An asparagine just beyond the end of a β-strand marked the centre of this site on tropinone reductase-like 3, a protein from flowering plants (Mesangiospermae). The strand offered backbone hydrogen bonds to a 70-residue minibinder, and a nearby helix offered an alanine-rich face. All structures and effects on binding described here came from computation, with no experimental measurement.

Target sequence: MYQMHNRGRIWLTRPFRKLDVIVSNAAVNPTVATILETKEQTLDKLWDINVKAAILLLQDAAPYLQKGSSVVIISSIAAYRPPASMGMYGVTKTALLGLTKALAAEMAPNTRVNCVAPSFVPTHFAKFITGDANLRREFEAKTLLSRLGTTQDMAAATAYLASDDAAYVTRETLVVAGGMQSRL

Starting binder: MSLRKLRKLANEVFKLKAALAIIPDDDNDDEAVVFIFYPDDDDDDDDDIKVRVLRVRFDDDNDELIIEEL

Predicted starting complex, target first:
């Protein structure tokens, strides 16, 4: 179990400076309420899991990241255009855009840091969208490719940014949303 | 690590909504140690991130991942 007071222990079982790739995609969305009606406990959980845990993971991992390593932070299209009832989730994902920029500067030149901002995919996490036929069609219609993305679509973009093929790419956010409108 | 292998691991990250840390094996290009960090997404109260440590071997002949939890 990864807790703040146990953070450093998990790395003791491996040789130093061996980490090559980190993909940070742990997230929750426990709320169905507006921001103004969101309980403090829910705010704490969203912030702790979606933002703080990612920061703490990277703080603990950084001493072990080898030269030429890569970090890919997974945000969301919700950082740009949160759907109804996902406002606070969107706030936490917006924070990750800033985190990407700040960490890319701090961790250069040893480690590249980039972000992928995907649209919603049909997984358990996004079931309230993908399980509703009307919402699904609405989101599909907002894409230029006329379909929802898949985990394979997002994985391909993430793998590129993580690989040596992206050796000159850092501090970038790649929106992977089939052309759905964003601030890019 | 090769782009194909990274793609397989990244796909699991998106399926599980997890964070991933990869340590490639120095001597065997087909192996890595992978740390998986995921929230415990039960319906009760759970504020913790769980961690699993896996040894992964890429089986190119069968296009599979062979996984052993450490």
């Amino acid at each position: 179990m990864y807790q703040m007071h146990n953070r450093g222990r998990i790395w003791l079982t491996r040789p130093f400076r061996k980490l090559d790739v980190i993909v940070s995609n742990a997230a929750v969305n426990p709320t169905v309420a507006t921001i103004l009606e969101t309980k403090e406990q829910t705010l704490d959980k969203l912030w702790d899991i979606n933002v703080k845990a990612a920061i703490l993971l990277l703080q603990d991992a950084a001493p072990y990241l080898q030269k030429g390593s890569s970090v890919v932070i997974i945000s969301s299209i919700a950082a740009y255009r949160p759907p109804a009832s996902m406002g606070m989730y969107g706030v936490t994902k917006t924070a990750l855009l800033g985190l990407t920029k700040a960490l890319a500067a701090e961790m250069a030149p040893n480690t590249r840091v980039n972000c992928v901002a995907p649209s919603f995919v049909p997984t358990h996490f996004a079931k309230f969208i993908t399980g509703d036929a009307n919402l699904r069609r609405e989101f599909e219609a907002k894409t230029l490719l006329s379909r929802l993305g898949t985990t394979q679509d997002m994985a391909a973009a993430t793998a590129y940014l993580a690989s040596d093929d992206a050796a000159y790419v850092t501090r970038e956010t790649l929106v992977v949303a089939g052309g759905m409108q964003s601030r890019l | 690590m090769s782009l194909r292998k990274l793609r397989k691991l990244a796909n699991e990250v998106f399926k599980l909504k997890a964070a991933l840390a990869i340590i490639p094996d120095d001597d065997n290009d087909d192996e890595a140690v992978v740390f998986i960090f995921y929230p415990d997404d039960d319906d009760d109260d759970d504020d913790d991130i769980k961690v699993r440590v896996l040894r992964v071997r890429f089986d190119d002949d069968n296009d599979e991942l062979i996984i052993e939890e450490l």

In the starting model, the binder's first helix laid Leu3, Leu6, Arg7 and Ala10 against the target surface around Ala155 and Ala159. The following loop met the central asparagine, target Asn25, and the binder's first strand paired with target Asp20, Val21 and Val23. Each step was built on and compared with the best design so far, called the reference.

The first step, E12L, was predicted to be harmful. Neither glutamate nor leucine at this binder helix position kept steady contact with the target, yet the binder docked differently. Local contacts did not explain the result, and the starting design remained the reference.

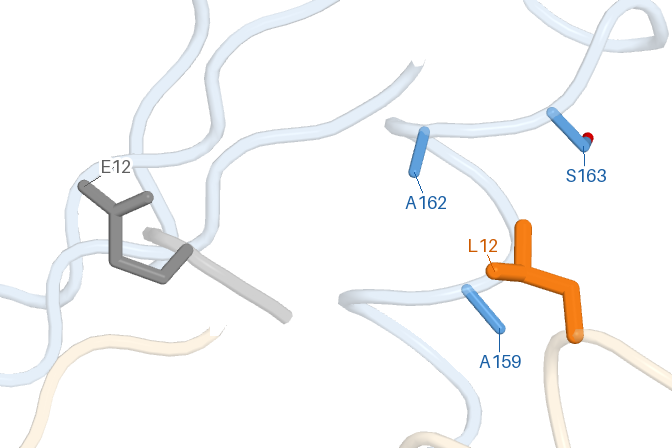
E12L near target Ala159, Ala162 and Ser163, with the old binder laid onto the new pose, the old side chain in gray, the new one in orange and target residues in blue. The close-ups each come from a single predicted structure, whose polar contacts are dashed; only those that persist from model to model count as bonds in the text.

R7L was predicted to be helpful and became the reference. In the binder's helix, arginine had rested against target Ala155 and Ala156, whereas leucine covered Ala156 and Ala159. Alanine side chains offer a charge no partner, so a nonpolar neighbour probably suited them better. Binder Met1 also gained backbone hydrogen bonds to target Asp20 and Asp164, while binder Asn11 lost its bond to target Thr151.

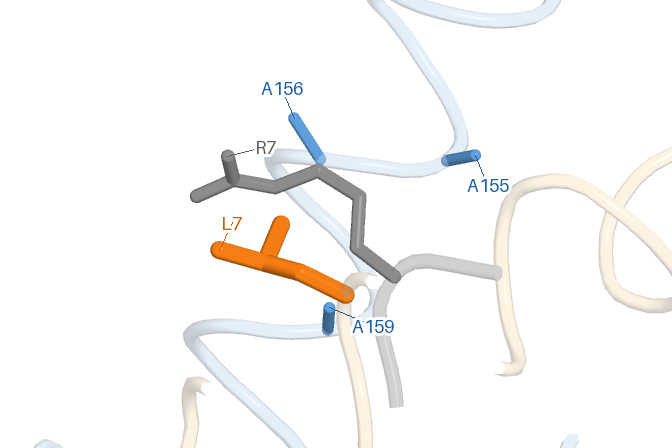
R7L beside target Ala155, Ala156 and Ala159.

The prediction for L7H/I23S was harmful, and Leu7 stayed. Histidine bonded to the backbone of target Gln152 and touched Ala155 and Ala156, but gave up Ala159. In the binder's first strand, serine replaced isoleucine's contacts with target Phe16 and Leu19 by a hydrogen bond to the Lys18 backbone. Trading nonpolar contact for polar bonds may have been a poor exchange, though neither mutation was tested alone.

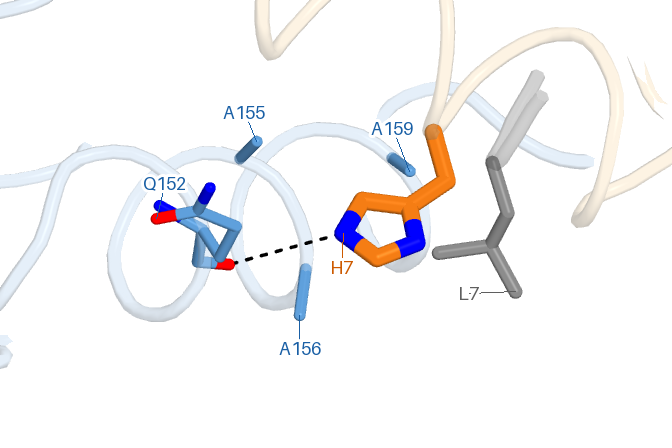
L7H with target Gln152, Ala155, Ala156 and Ala159.

L6K/L16S was predicted to be very harmful. Binder Leu6 had nestled against target Ala159, Ala162 and Ser163, and the backbone of binder Leu16, in the loop, had bonded to target Asn25. The mutant could not be placed reliably, so its contacts were unknown. Burying a lysine is generally costly, but the serine could equally have been responsible.

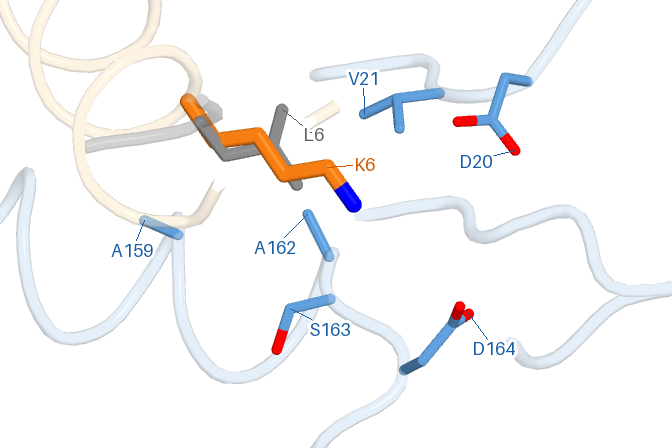
L6K with target Asp20, Val21, Ala159, Ala162, Ser163 and Asp164.

V33I, in the binder's second strand, came out as harmful in the prediction. Neither side chain had a lasting target contact. Elsewhere, binder Leu16 and Ala18 lost their backbone bonds to target Asn25 while binder Val13 gained one. The extra carbon may have acted indirectly, through the binder's own fold.

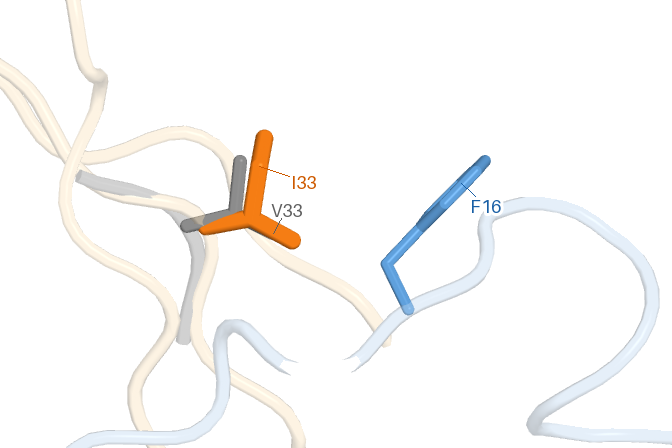
V33I near target Phe16.

I23E/F35Y was predicted to be harmless, performing about like the reference, and was not carried forward. Binder Glu23 left target Phe16 and Leu19, formed a salt bridge with Arg14 and lay along Arg17 and Lys18. At binder position 35, phenylalanine had touched target Ile10; tyrosine instead bonded to the Pro15 backbone and covered Phe16 and Leu19. The ring may thus have compensated for the missing isoleucine, while glutamate suited its basic neighbours.

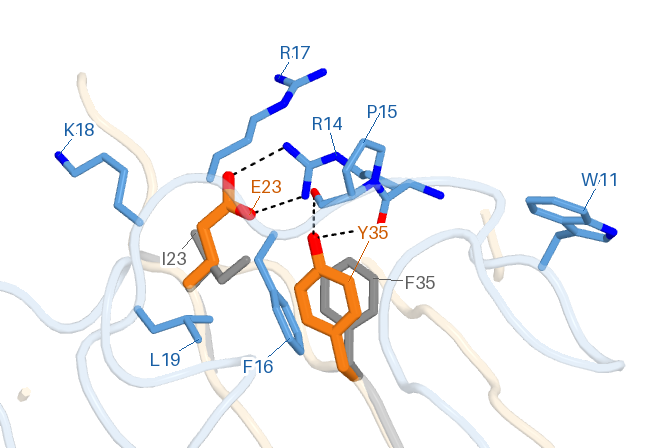
I23E/F35Y among target Trp11, Arg14, Pro15, Phe16, Arg17, Lys18 and Leu19.

A harmful effect was predicted for L3V. Near the start of the binder's helix, leucine had reached target Ala159, Tyr160 and Ser163, and the shorter valine missed Tyr160. Binder Leu7 also slipped off target Ala159. Reduced reach was a plausible cause, as was valine's weaker tendency to form helices.

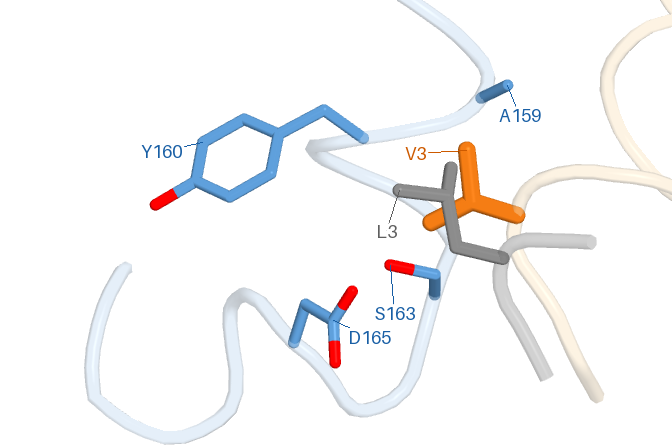
L3V with target Ala159, Tyr160, Ser163 and Asp165.

The loop mutation F14W was also predicted to be harmful. Binder Phe14 had sat between Val23 on the target's strand and Ala155, Thr158 and Ala159 on its helix. Tryptophan lay instead against target Asn25, Ile74, Thr151 and Met154, and the binder's loop lost backbone bonds to target Asn25 and Ala26. The larger ring apparently could not use the same niche.

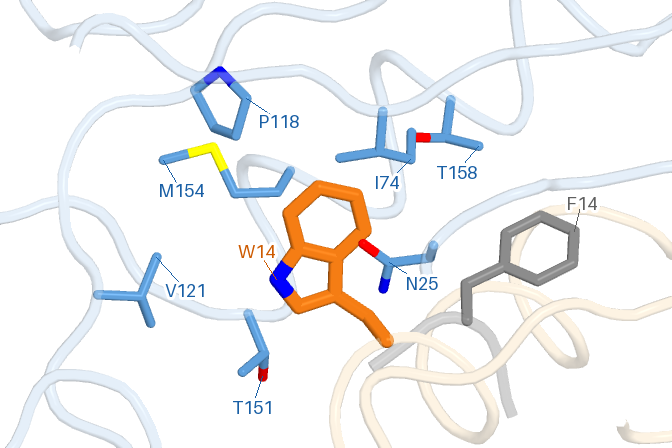
F14W with nearby target residues including Asn25, Ile74, Thr151, Met154 and Thr158.

For L16Q, the predicted effect was strongly harmful. The backbone bond from binder Leu16 to target Asn25 disappeared, and glutamine found no stable partner. Because that bond did not involve the side chain, leucine may have served to hold the loop in shape. This would also fit the earlier result with L6K/L16S, which likewise put a polar residue here.

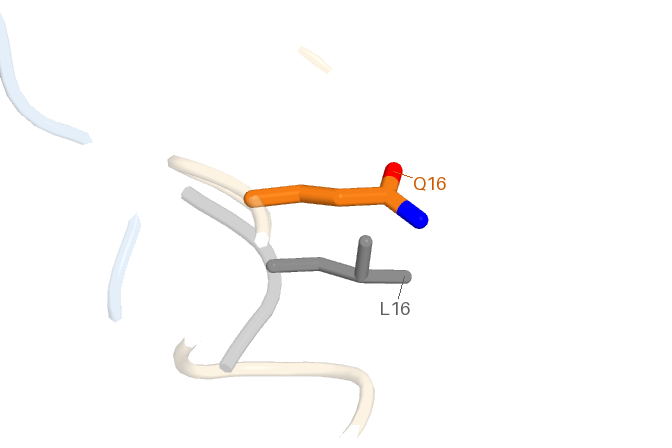
L16Q, with no target residue close enough to be drawn.

L20D/A21Q, in the binder's first strand, was predicted to be harmful. Leu20 had paired with the backbone of target Val23 and leaned on that residue, while binder Ala21 had touched target Trp11. Neither replacement held a steady contact, and the binder adopted another pose. Polar groups probably suited this greasy surface poorly, and aspartate is a weak strand former, but the two effects could not be separated.

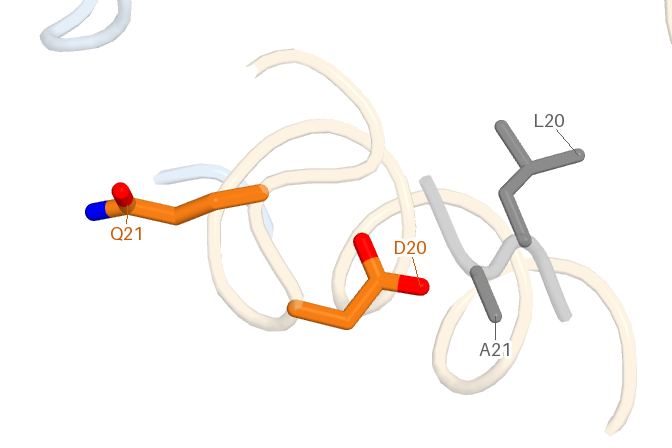
L20D/A21Q, with the old binder laid onto the new pose and no target residue near enough to show.

L20I was helpful in the prediction and joined R7L in the reference. Like leucine, isoleucine paired with target Val23 and rested against it. Elsewhere, a salt bridge between binder Asp41 and target Lys45 was lost, so the contacts did not account for the gain. One possibility was that isoleucine, being β-branched, steadied the strand.

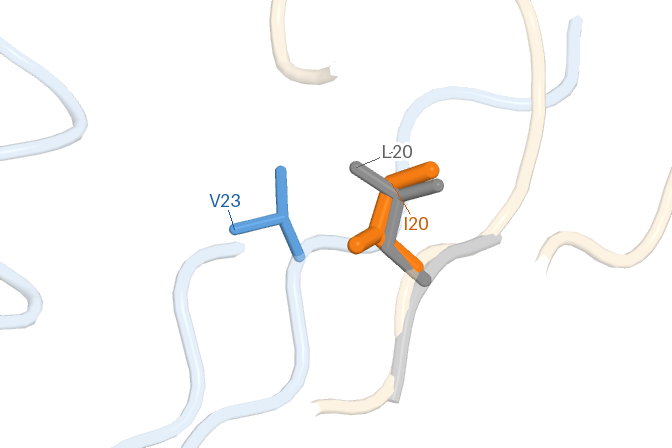
L20I beside target Val23.

M1Y/K17S was predicted to be severely harmful. At the binder's N-terminus, tyrosine kept methionine's backbone bonds to target Asp20 and Asp164 and added contact with Val21. In the binder's loop, Lys17 had lain against target Phe125, whereas serine only grazed it and Asn25, Ala26 and Ala27. Binder Phe14 also lost target Val23 and Ala159. Shortening the lysine may have unsettled the loop, although a cost from tyrosine could not be excluded.

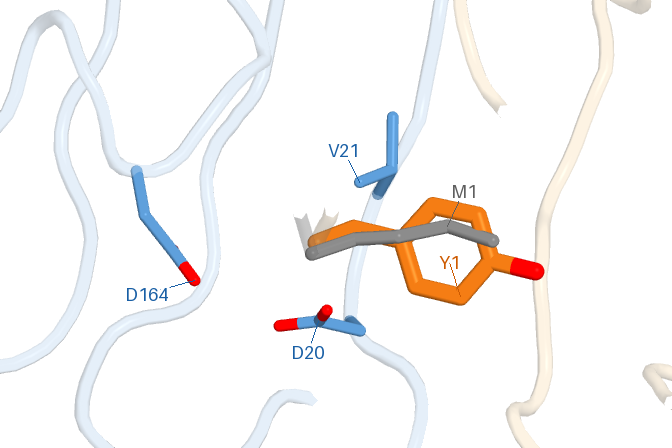
M1Y with target Asp20, Val21 and Asp164.

K17A/P24F likewise had a very harmful predicted effect. Binder Lys17 had touched target Phe125, and binder Pro24, in the first strand, had touched target Asp20. Neither new residue maintained a contact, and the binder settled in a different position. Either the lost reach of lysine or the bulky ring replacing proline could have contributed.

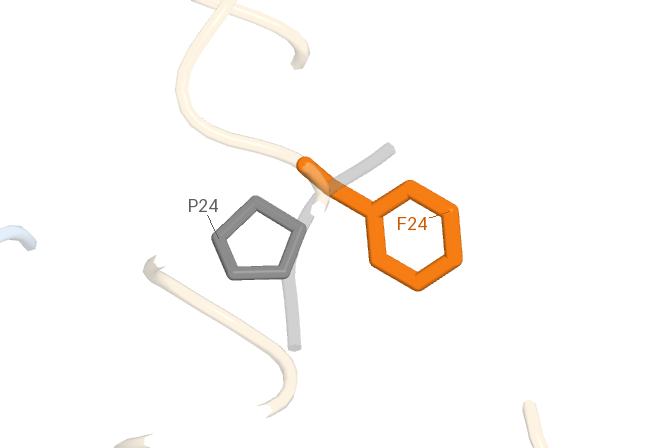
P24F, with the old binder laid onto the new pose and no target residue within drawing range.

The single mutation K17Q was predicted to be harmful. Glutamine still reached target Phe125, but binder Phe14 lost target Val23 and Ala159, and binder Leu16 lost its bond to target Asn25. Touching the aromatic ring therefore seemed insufficient. Lysine's length or charge may have supported the loop's arrangement, consistent with the steps containing serine and alanine here.

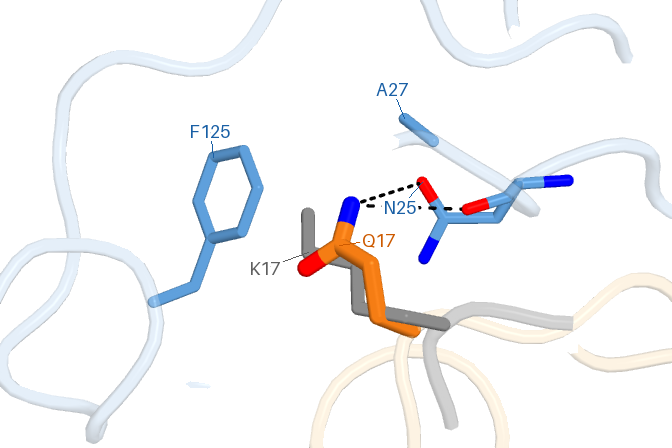
K17Q with target Asn25, Ala27 and Phe125.

With A18G, the prediction was again harmful. Glycine preserved alanine's backbone bonds to target Asn25 and Ala26, but neighbouring binder Lys17 came away from target Phe125. Removing the methyl group probably made the loop more flexible and its bound shape costlier to hold.

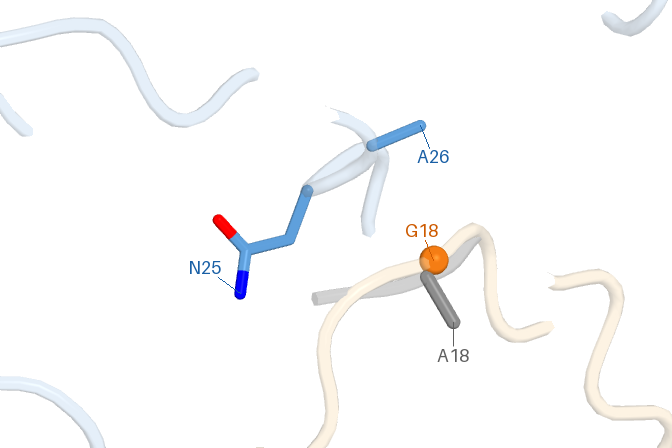
A18G beside target Asn25 and Ala26.

A21L/F37H was predicted to be helpful, and both mutations were kept. Binder Ala21 had only skimmed the target, whereas leucine reached into the nonpolar cluster of target Ile10, Leu19 and Ile22. In the binder's second strand, Phe37 had contacted target Met4, Trp11 and Leu57. Histidine retained Leu57, met Gly8 and Ile10, and hydrogen-bonded to the Gly8 backbone. Better filling and the new bond were both plausible contributors, but neither mutation was isolated.

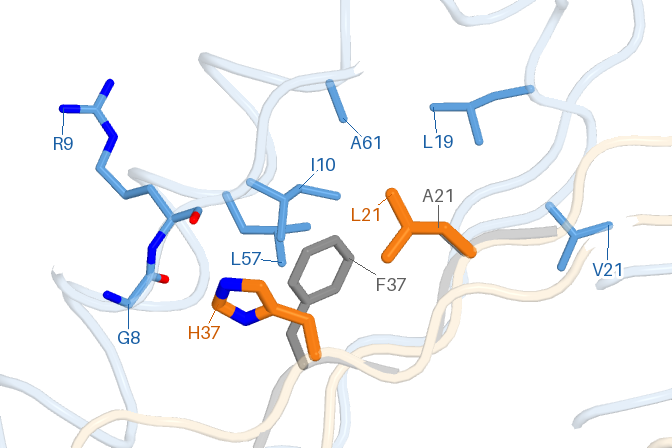
A21L/F37H with nearby target residues including Gly8, Ile10, Leu19 and Leu57.

The best design overall was R7L/L20I/A21L/F37H. It was predicted to be far better than the starting binder, and its interface was modelled with confidence.

Final binder: MSLRKLLKLANEVFKLKAAILIIPDDDNDDEAVVFIHYPDDDDDDDDDIKVRVLRVRFDDDNDELIIEEL

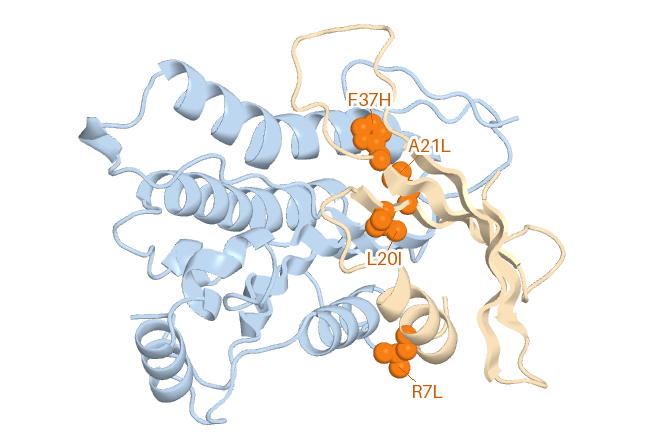
The whole final complex, with the target in pale blue, the binder in pale orange and the side chains changed by R7L/L20I/A21L/F37H as orange spheres.

Taken together, the predictions favoured a nonpolar binder helix against the target's alanine-rich face, with leucines at positions 3, 6 and 7 gathered around target Ala159. They also favoured a binder strand paired with target Asp20, Val21 and Val23, carrying isoleucine at position 20. Binder Leu21 and His37 were favoured as a pair, one filling a nonpolar cluster and the other bonding to target backbone. Binder position 23 tolerated a charge, at least alongside Tyr35.

In the binder loop around target Asn25, the predictions preferred the original Phe14, Leu16, Lys17 and Ala18, although Lys17 had no steady target contact in the final model. They argued against a larger ring at 14, a polar residue at 16, a shorter neutral one at 17 and glycine at 18. Elsewhere on the binder, they disfavoured valine at 3 and designs with polar or charged residues at 6, 7, 20 or 21, mostly on evidence from paired mutations. Even away from the contacts, they favoured keeping Glu12 and Val33 over the replacements tried.